The target was a bacterial IraD/Gp25-like domain-containing protein.

Target sequence: MTGLSRHTGQRLTLDAHLAQSVGVILSTPKGSRVLRRDFGSDLPRLIDMPVTPATVIEVYAATAEAIDLWEPRLTLRRVSVIASAAGRVSLALEAEIAGEVTTRTIPVEVAA

Starting minibinder sequence: SAEIDRKVAEFKKKSIGEQKALIKEAVKLAKKKHPGSKIINGWLKMIAKNSKDPGISRKKLSQWYPVLMDTLAAP

Here is the predicted structure of the unmutated complex.
């Protein structure tokens, strides 16, 4: 077993953990937690709106703000909407992970 | 996009003072482009406030710049 194989395995586990963490952050409406009222994102307000260029940009901004505040292990480079449906959206997050030099794409499901 | 990727790579090579200046200009332009978006303007206010912090890291500036560029590239 090479160091690359072990390193790759740690990356896959970390990617799954980060996707879960980001999913919780993005799916939690701001103001919904009693002791952490600023935790979460504005995405739940946006999910059931029509997908337009303006709405997509608001999705980008809300995602970037929430990750900046609540998931410091990621340096976000780009957000793409993969799919949307009533009450849910699938995002692809292009990000650098702390301690890594390469950009990774992390799929995240967000549901209201 | 390839254009935004190029600009981000150039941004990472700049001094922190130059990075702050680019962020300030990008925030100004994004406010003009999206004046009616409460979510975008809230995010821009946070960036503007924190980018003035003498302890702001290059990591934070590098997090904001690509998304600011996407915001400016939107129709």
């Amino acid at each position: 077993m090479t160091g690359l194989s072990r390193h790759t395995g740690q990356r896959l586990t970390l990617d799954a953990h980060l996707a879960q963490s980001v999913g919780v952050i993005l799916s939690t409406p701001k103001g919904s937690r009693v002791l952490r009222r600023d935790f979460g994102s504005d995405l739940p307000r946006l999910i059931d709106m029509p997908v337009t260029p303006a709405t997509v940009i608001e999705v980008y901004a809300a995602t970037a703000e929430a990750i900046d505040l609540w998931e410091p292990r990621l340096t976000l480079r780009r957000v793409s909407v993969i799919a949307s449906a009533a009450g849910r959206v699938s995002l692809a997050l292009e990000a650098e992970i702390a301690g890594e030099v390469t950009t990774r794409t992390i799929p995240v499901e967000v549901a209201a | 996009s390839a254009e935004i990727d190029r600009k981000v790579a150039e941004f990472k090579k700049k001094s922190i003072g130059e990075q702050k200046a680019l962020i300030k200009e990008a925030v100004k332009l994004a406010k003009k482009k999206h004046p009616g978006s409460k979510i975008i303007n809230g995010w821009l206010k946070m960036i503007a406030k924190n980018s003035k912090d003498p302890g702001i890291s290059r990591k934070k500036l590098s997090q904001w710049y690509p998304v600011l560029m996407d915001t400016l590239a939107a129709p």

Every structure and outcome here was predicted by computer rather than measured.

Trial 1 made the swap A74->I in the binder's C-terminal loop. The parent, meaning the best design so far, was the starting sequence, which had no reliable placement on the target, so A74's contacts were unknown. With this swap applied, predicted binding stayed flat, and the parent was kept. I74 lay against target I57 and Y60, apparently to little benefit.

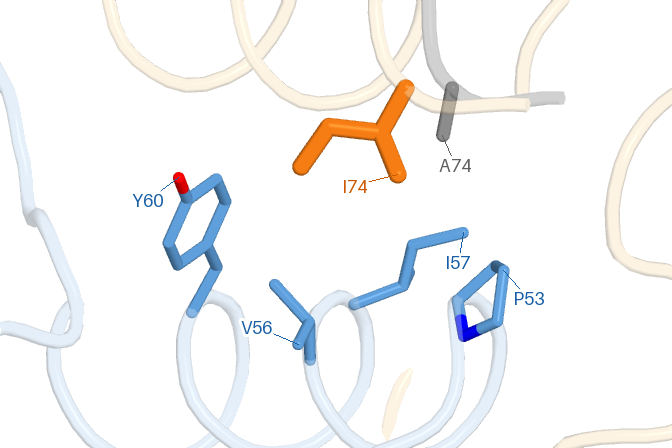
A74->I is shown with the old side chain in gray, the new one in orange, and target P53, V56, I57 and Y60 in blue. In every panel, a dashed line is a polar contact in that particular model; some don't hold up in repeat predictions, and the text doesn't count them.

Trial 2 made D70->N in binder helix 4, where the old contacts were likewise unknown. The prediction put the binder about on par with the parent, which stayed. N70 only grazed target Y60, R77 and R78, and removing the negative charge did not seem to be enough.

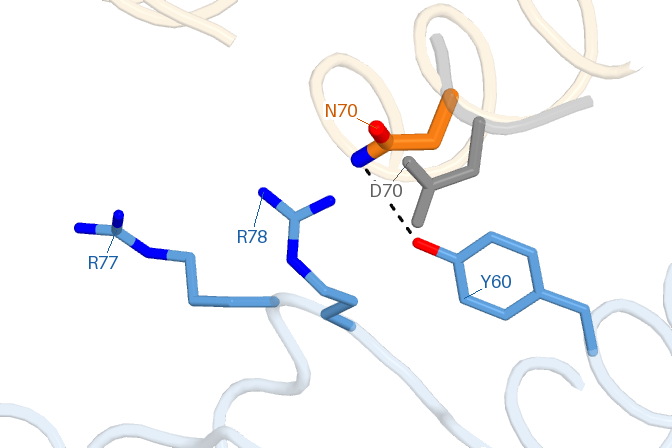
D70->N is shown near target Y60, R77 and R78.

Trial 3 replaced the same aspartate through D70->T. This variant was predicted to bind the target better and became the parent. T70 rested against target Y60. Threonine's methyl group probably suited the aromatic ring better than the polar tips of aspartate or asparagine.

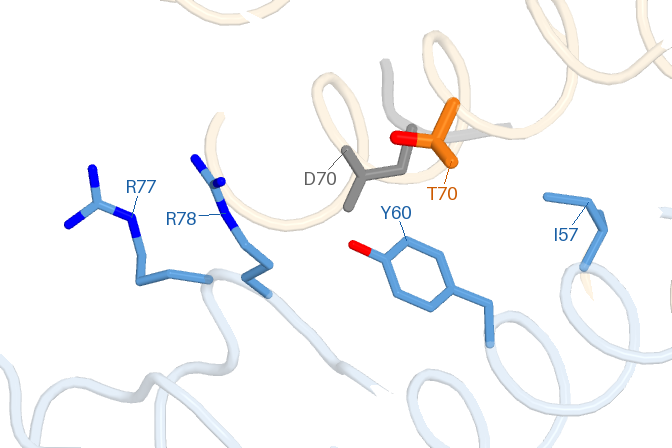
D70->T is shown with target I57, Y60, R77 and R78.

Trial 4 combined W64->Y and T71->L in helix 4. W64 had brushed target D68, and T71 had leaned on target I57. With both swaps applied, predicted binding rose sharply, and the pair was carried forward. Y64 still only skimmed D68, and L71 remained on I57. Binder H34 also reached target I57, and binder K12 gained a salt bridge to target E96, while binder I40, W43 and K60 lost packing on target E58, A61 and D68, respectively. Leucine plausibly matched the nonpolar isoleucine better, but neither swap could be credited alone.

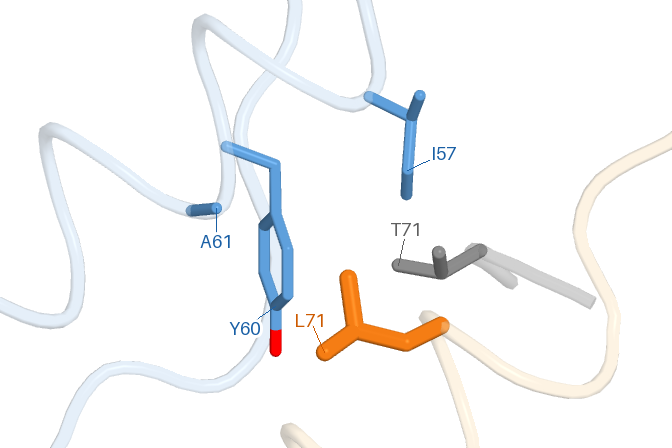
T71->L is shown with target I57, Y60 and A61.

Trial 5 made I39->N in helix 3, where the isoleucine had nestled against target D42, L46 and A62. The binder was modelled as likely far looser than the parent, and the swap was dropped. N39 made only glancing contact with target D42, E58, A61, A62 and E65, although binder I40 regained target E58. A polar amide probably could not replace the hydrophobic packing.

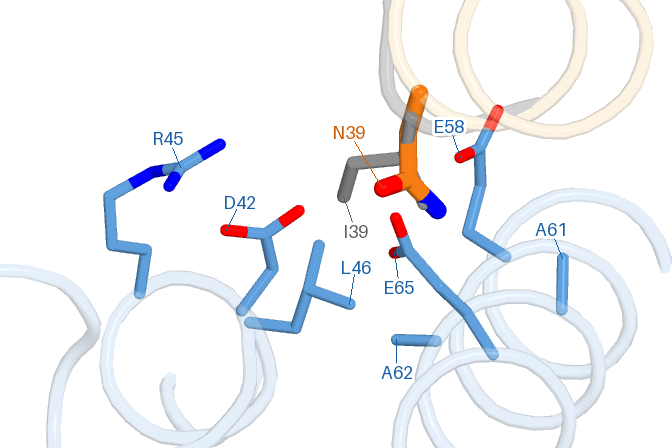
I39->N is shown among target D42, L46, E58, A61, A62 and E65.

Trial 6 made H34->N, changing a loop residue that had rested on target I57. The variant was predicted to bind much worse and was set aside. N34 had no consistent partner. Binder K12 lost its salt bridge and binder V67 left target A64, while binder I40 and M46 picked up target E58 and D68, respectively. The histidine ring may have covered I57 in a way the smaller amide could not.

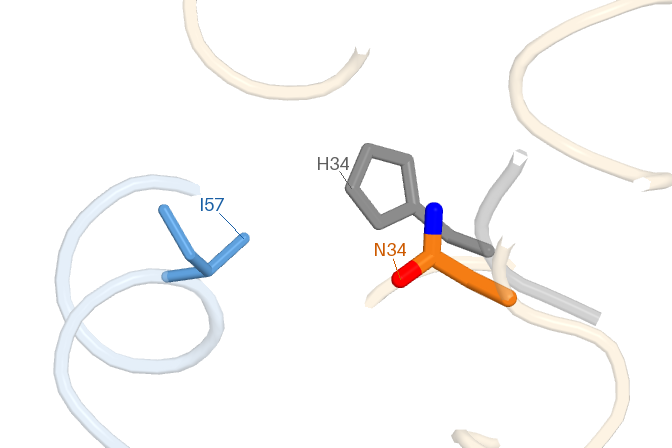
H34->N is shown beside target I57.

Trial 7 made Q63->L in helix 4. The glutamine had both packed against target T75 and hydrogen-bonded to it. Once the swap was applied, predicted binding fell steeply, so Q63 stayed. L63 touched target D68 and T75 without the hydrogen bond, and binder H34 came off target I57. This site seemed to need a polar group that leucine lacked.

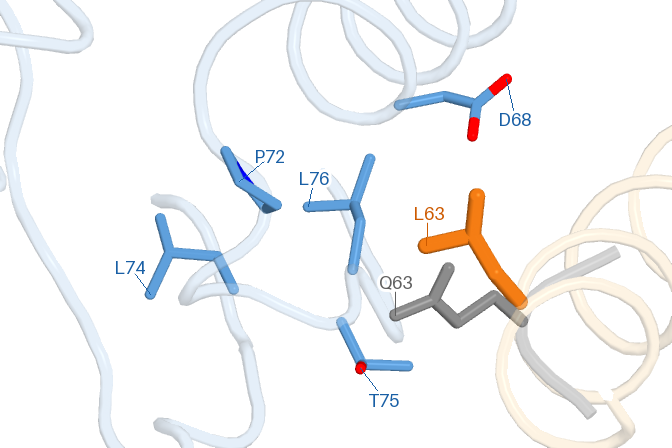
Q63->L is shown with target D68, P72, L74, T75 and L76.

Trial 8 made I39->K, again replacing the isoleucine seated on target D42, L46 and A62. The expected result was a far looser binder than the parent, which was retained. The variant could not be placed reliably, so its contacts were unknown. Despite the acidic residues nearby, a charge was probably costly on this partly nonpolar patch.

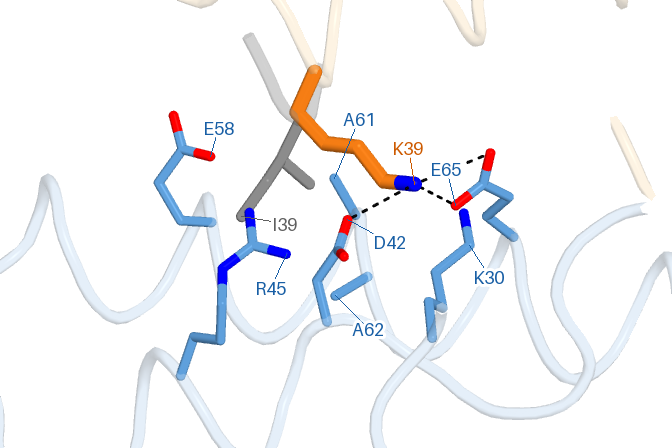
I39->K is shown with target K30, D42, R45, E58, A61, A62 and E65.

Trial 9 repeated A74->I, now in a parent whose A74 sat against target I57. The variant was predicted to bind much worse, and alanine was kept. I74 still touched I57, but binder L71 no longer did. The larger side chain may have crowded out that leucine, which had been absent when the same swap was neutral in trial 1.

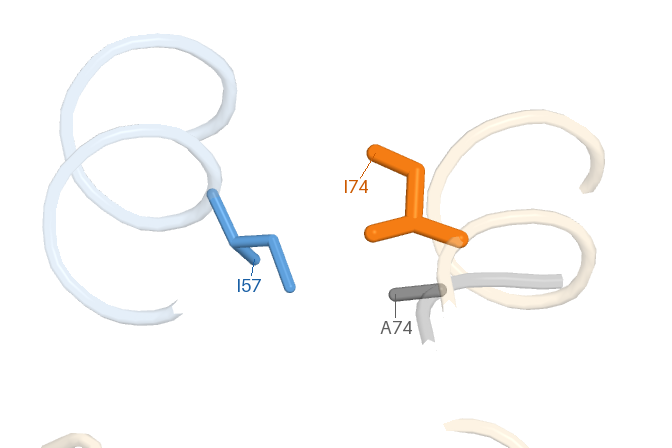
A74->I is shown next to target I57.

Trial 10 made P66->R in helix 4, where the proline had scarcely reached target Y60. With arginine in place, predicted binding went up greatly, giving a new parent. R66 lay against target R77 despite their like charges, and binder L71 gained target Y60. Binder K12 lost its bridge to target E96, and binder V67 lost target A64. Removing a proline may have steadied the helix, and arginines can stack, but the contacts alone did not explain so large a gain.

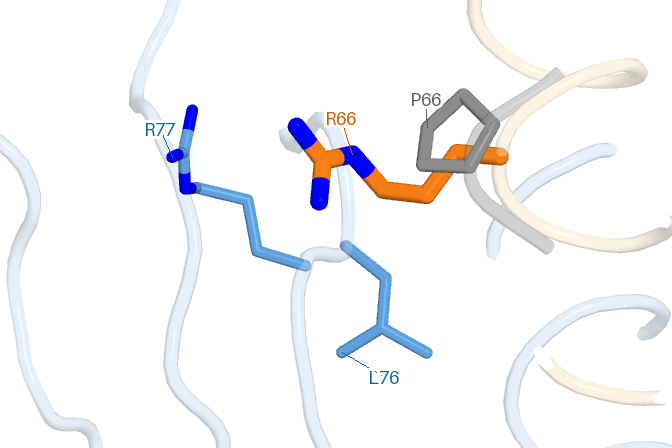
P66->R is shown with target L76 and R77.

Trial 11 paired V67->I in helix 4 with P75->Y at the binder's C-terminus. V67 had rested on target Y60, and P75 had grazed target P53. The prediction pointed to a looser binder than the parent, and neither swap was kept. I67 held Y60 and added target A64, while Y75 spread over target P53, A54 and I57. These added contacts did not account for the decline, and the two effects could not be separated.

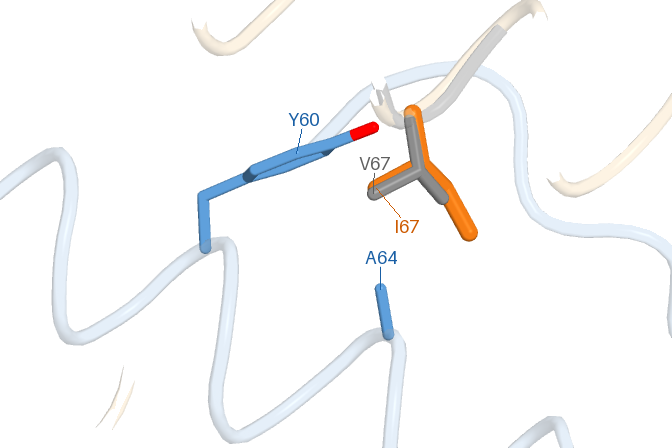
V67->I is shown with target Y60 and A64.

Trial 12 made T70->F. In this parent, T70 both pressed against target Y60 and hydrogen-bonded to it. The variant was computed to bind much worse and was discarded. F70 still met Y60 but had no hydrogen bond, and binder L71 lost both target I57 and Y60. The bulky ring probably held its neighbor away from the surface.

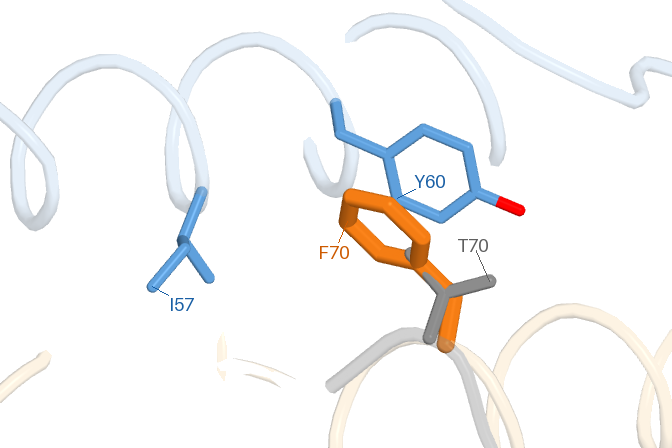
T70->F is shown beside target I57 and Y60.

Trial 13 made K60->L in helix 4, where the lysine had formed a salt bridge with target D68. When this swap was applied, predicted binding dropped sharply, so K60 stayed. No dependable arrangement of the complex emerged. Leucine could not pair with the aspartate's charge, which suggested that the bridge had helped anchor the binder.

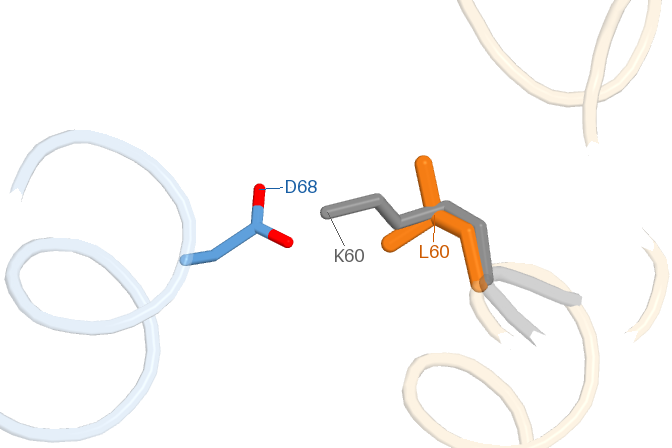
K60->L is shown near target D68, with the variant laid onto the parent's pose.

Trial 14 combined I39->K and L71->V. I39 had contacted target D42, L46 and A62, and L71 had covered target I57 and Y60. The binder was predicted to be far looser than the parent, which remained, and its position on the target was uncertain. I39->K had done the same alone in an earlier parent, so little could be learned about the valine.

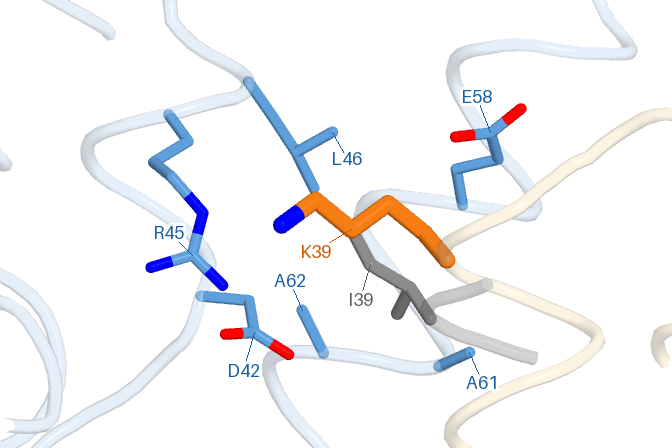
I39->K is shown among target D42, R45, L46, E58, A61 and A62.

Trial 15 joined D5->E in helix 1 with W43->L in helix 3. D5 had formed a salt bridge with target R77, and W43 had lain across target E65 and D68. The variant was predicted to bind better and became the parent. E5 kept the bridge and added packing on R77, while L43 sat on target A61 and E65. Binder M46 gained target E65 and D68, and binder Y64 hydrogen-bonded to that aspartate, though binder S37 lost its packing on target E58. The longer acid may have reached further and the smaller leucine may have let helix 3 settle, but neither was tested alone.

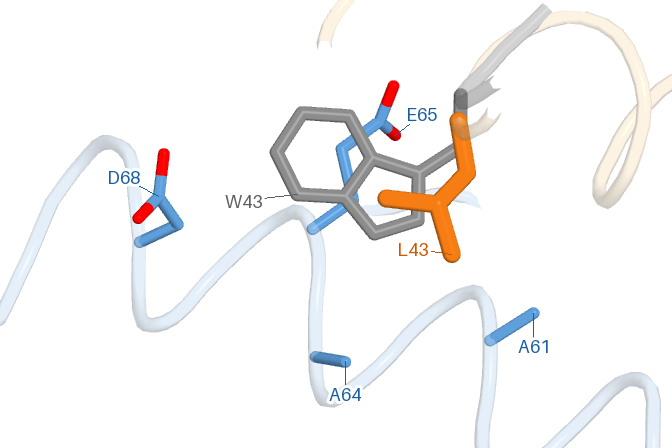
W43->L is shown with target A61, A64, E65 and D68.

Trial 16 paired M46->F in helix 3 with T70->F. M46 had touched target E65, D68 and L69, and T70 had packed against and hydrogen-bonded to target Y60. With both applied, predicted binding went far down, and the parent stood. F46 kept only D68 and L69, and F70 met Y60 without the hydrogen bond. Binder I39 lost target A61, and binder L71 again lost target I57 and Y60. This echoed trial 12, so T70->F may have been sufficient, leaving the effect of M46->F unresolved.

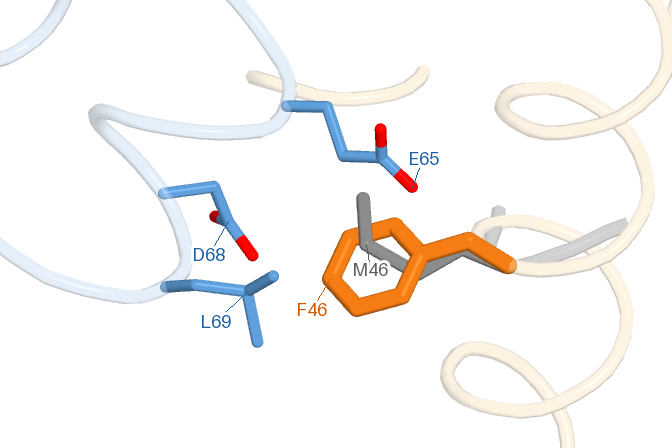
M46->F is shown with target E65, D68 and L69.

The best design overall came from trial 15 and carried D5->E, W43->L, W64->Y, P66->R, D70->T and T71->L. It was predicted to bind far better than the start, with a confidently modelled interface.

Final sequence: SAEIERKVAEFKKKSIGEQKALIKEAVKLAKKKHPGSKIINGLLKMIAKNSKDPGISRKKLSQYYRVLMTLLAAP

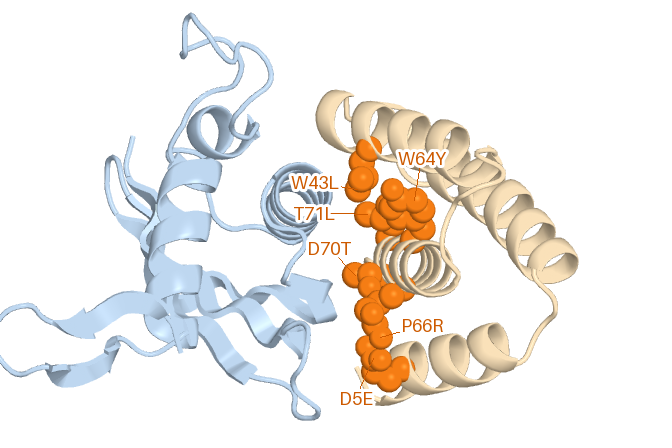
The whole final complex is shown with the target in pale blue, the binder in pale orange, and the side chains that differ from the start as orange spheres.

On this target, the predictions favored nonpolar packing on two patches. At target I57 and Y60, they favored leucine at binder position 71, a histidine ring at 34, a small alanine at 74 and a compact, hydrogen-bonding threonine at 70, with V67 alongside. At target L46, A61 and A62, they favored hydrophobic isoleucine at binder position 39, with binder L43 and M46 extending the contact toward target E65 and L69.

Beside those patches, the predictions favored polar partners. Target D68 took a positive charge from binder K60 and a hydrogen bond from binder Y64. Binder Q63 supplied an amide that, in the final model, lay on target T75 and bonded to the backbone of target L76. Binder E5 paired with target R77, and binder R66, in place of a helical proline, paired with target E96.

The predictions disfavored polar or charged side chains at binder position 39, asparagine at 34, leucine at 60 or 63, and bulk at 70 or 74 that cost binder L71 its contacts.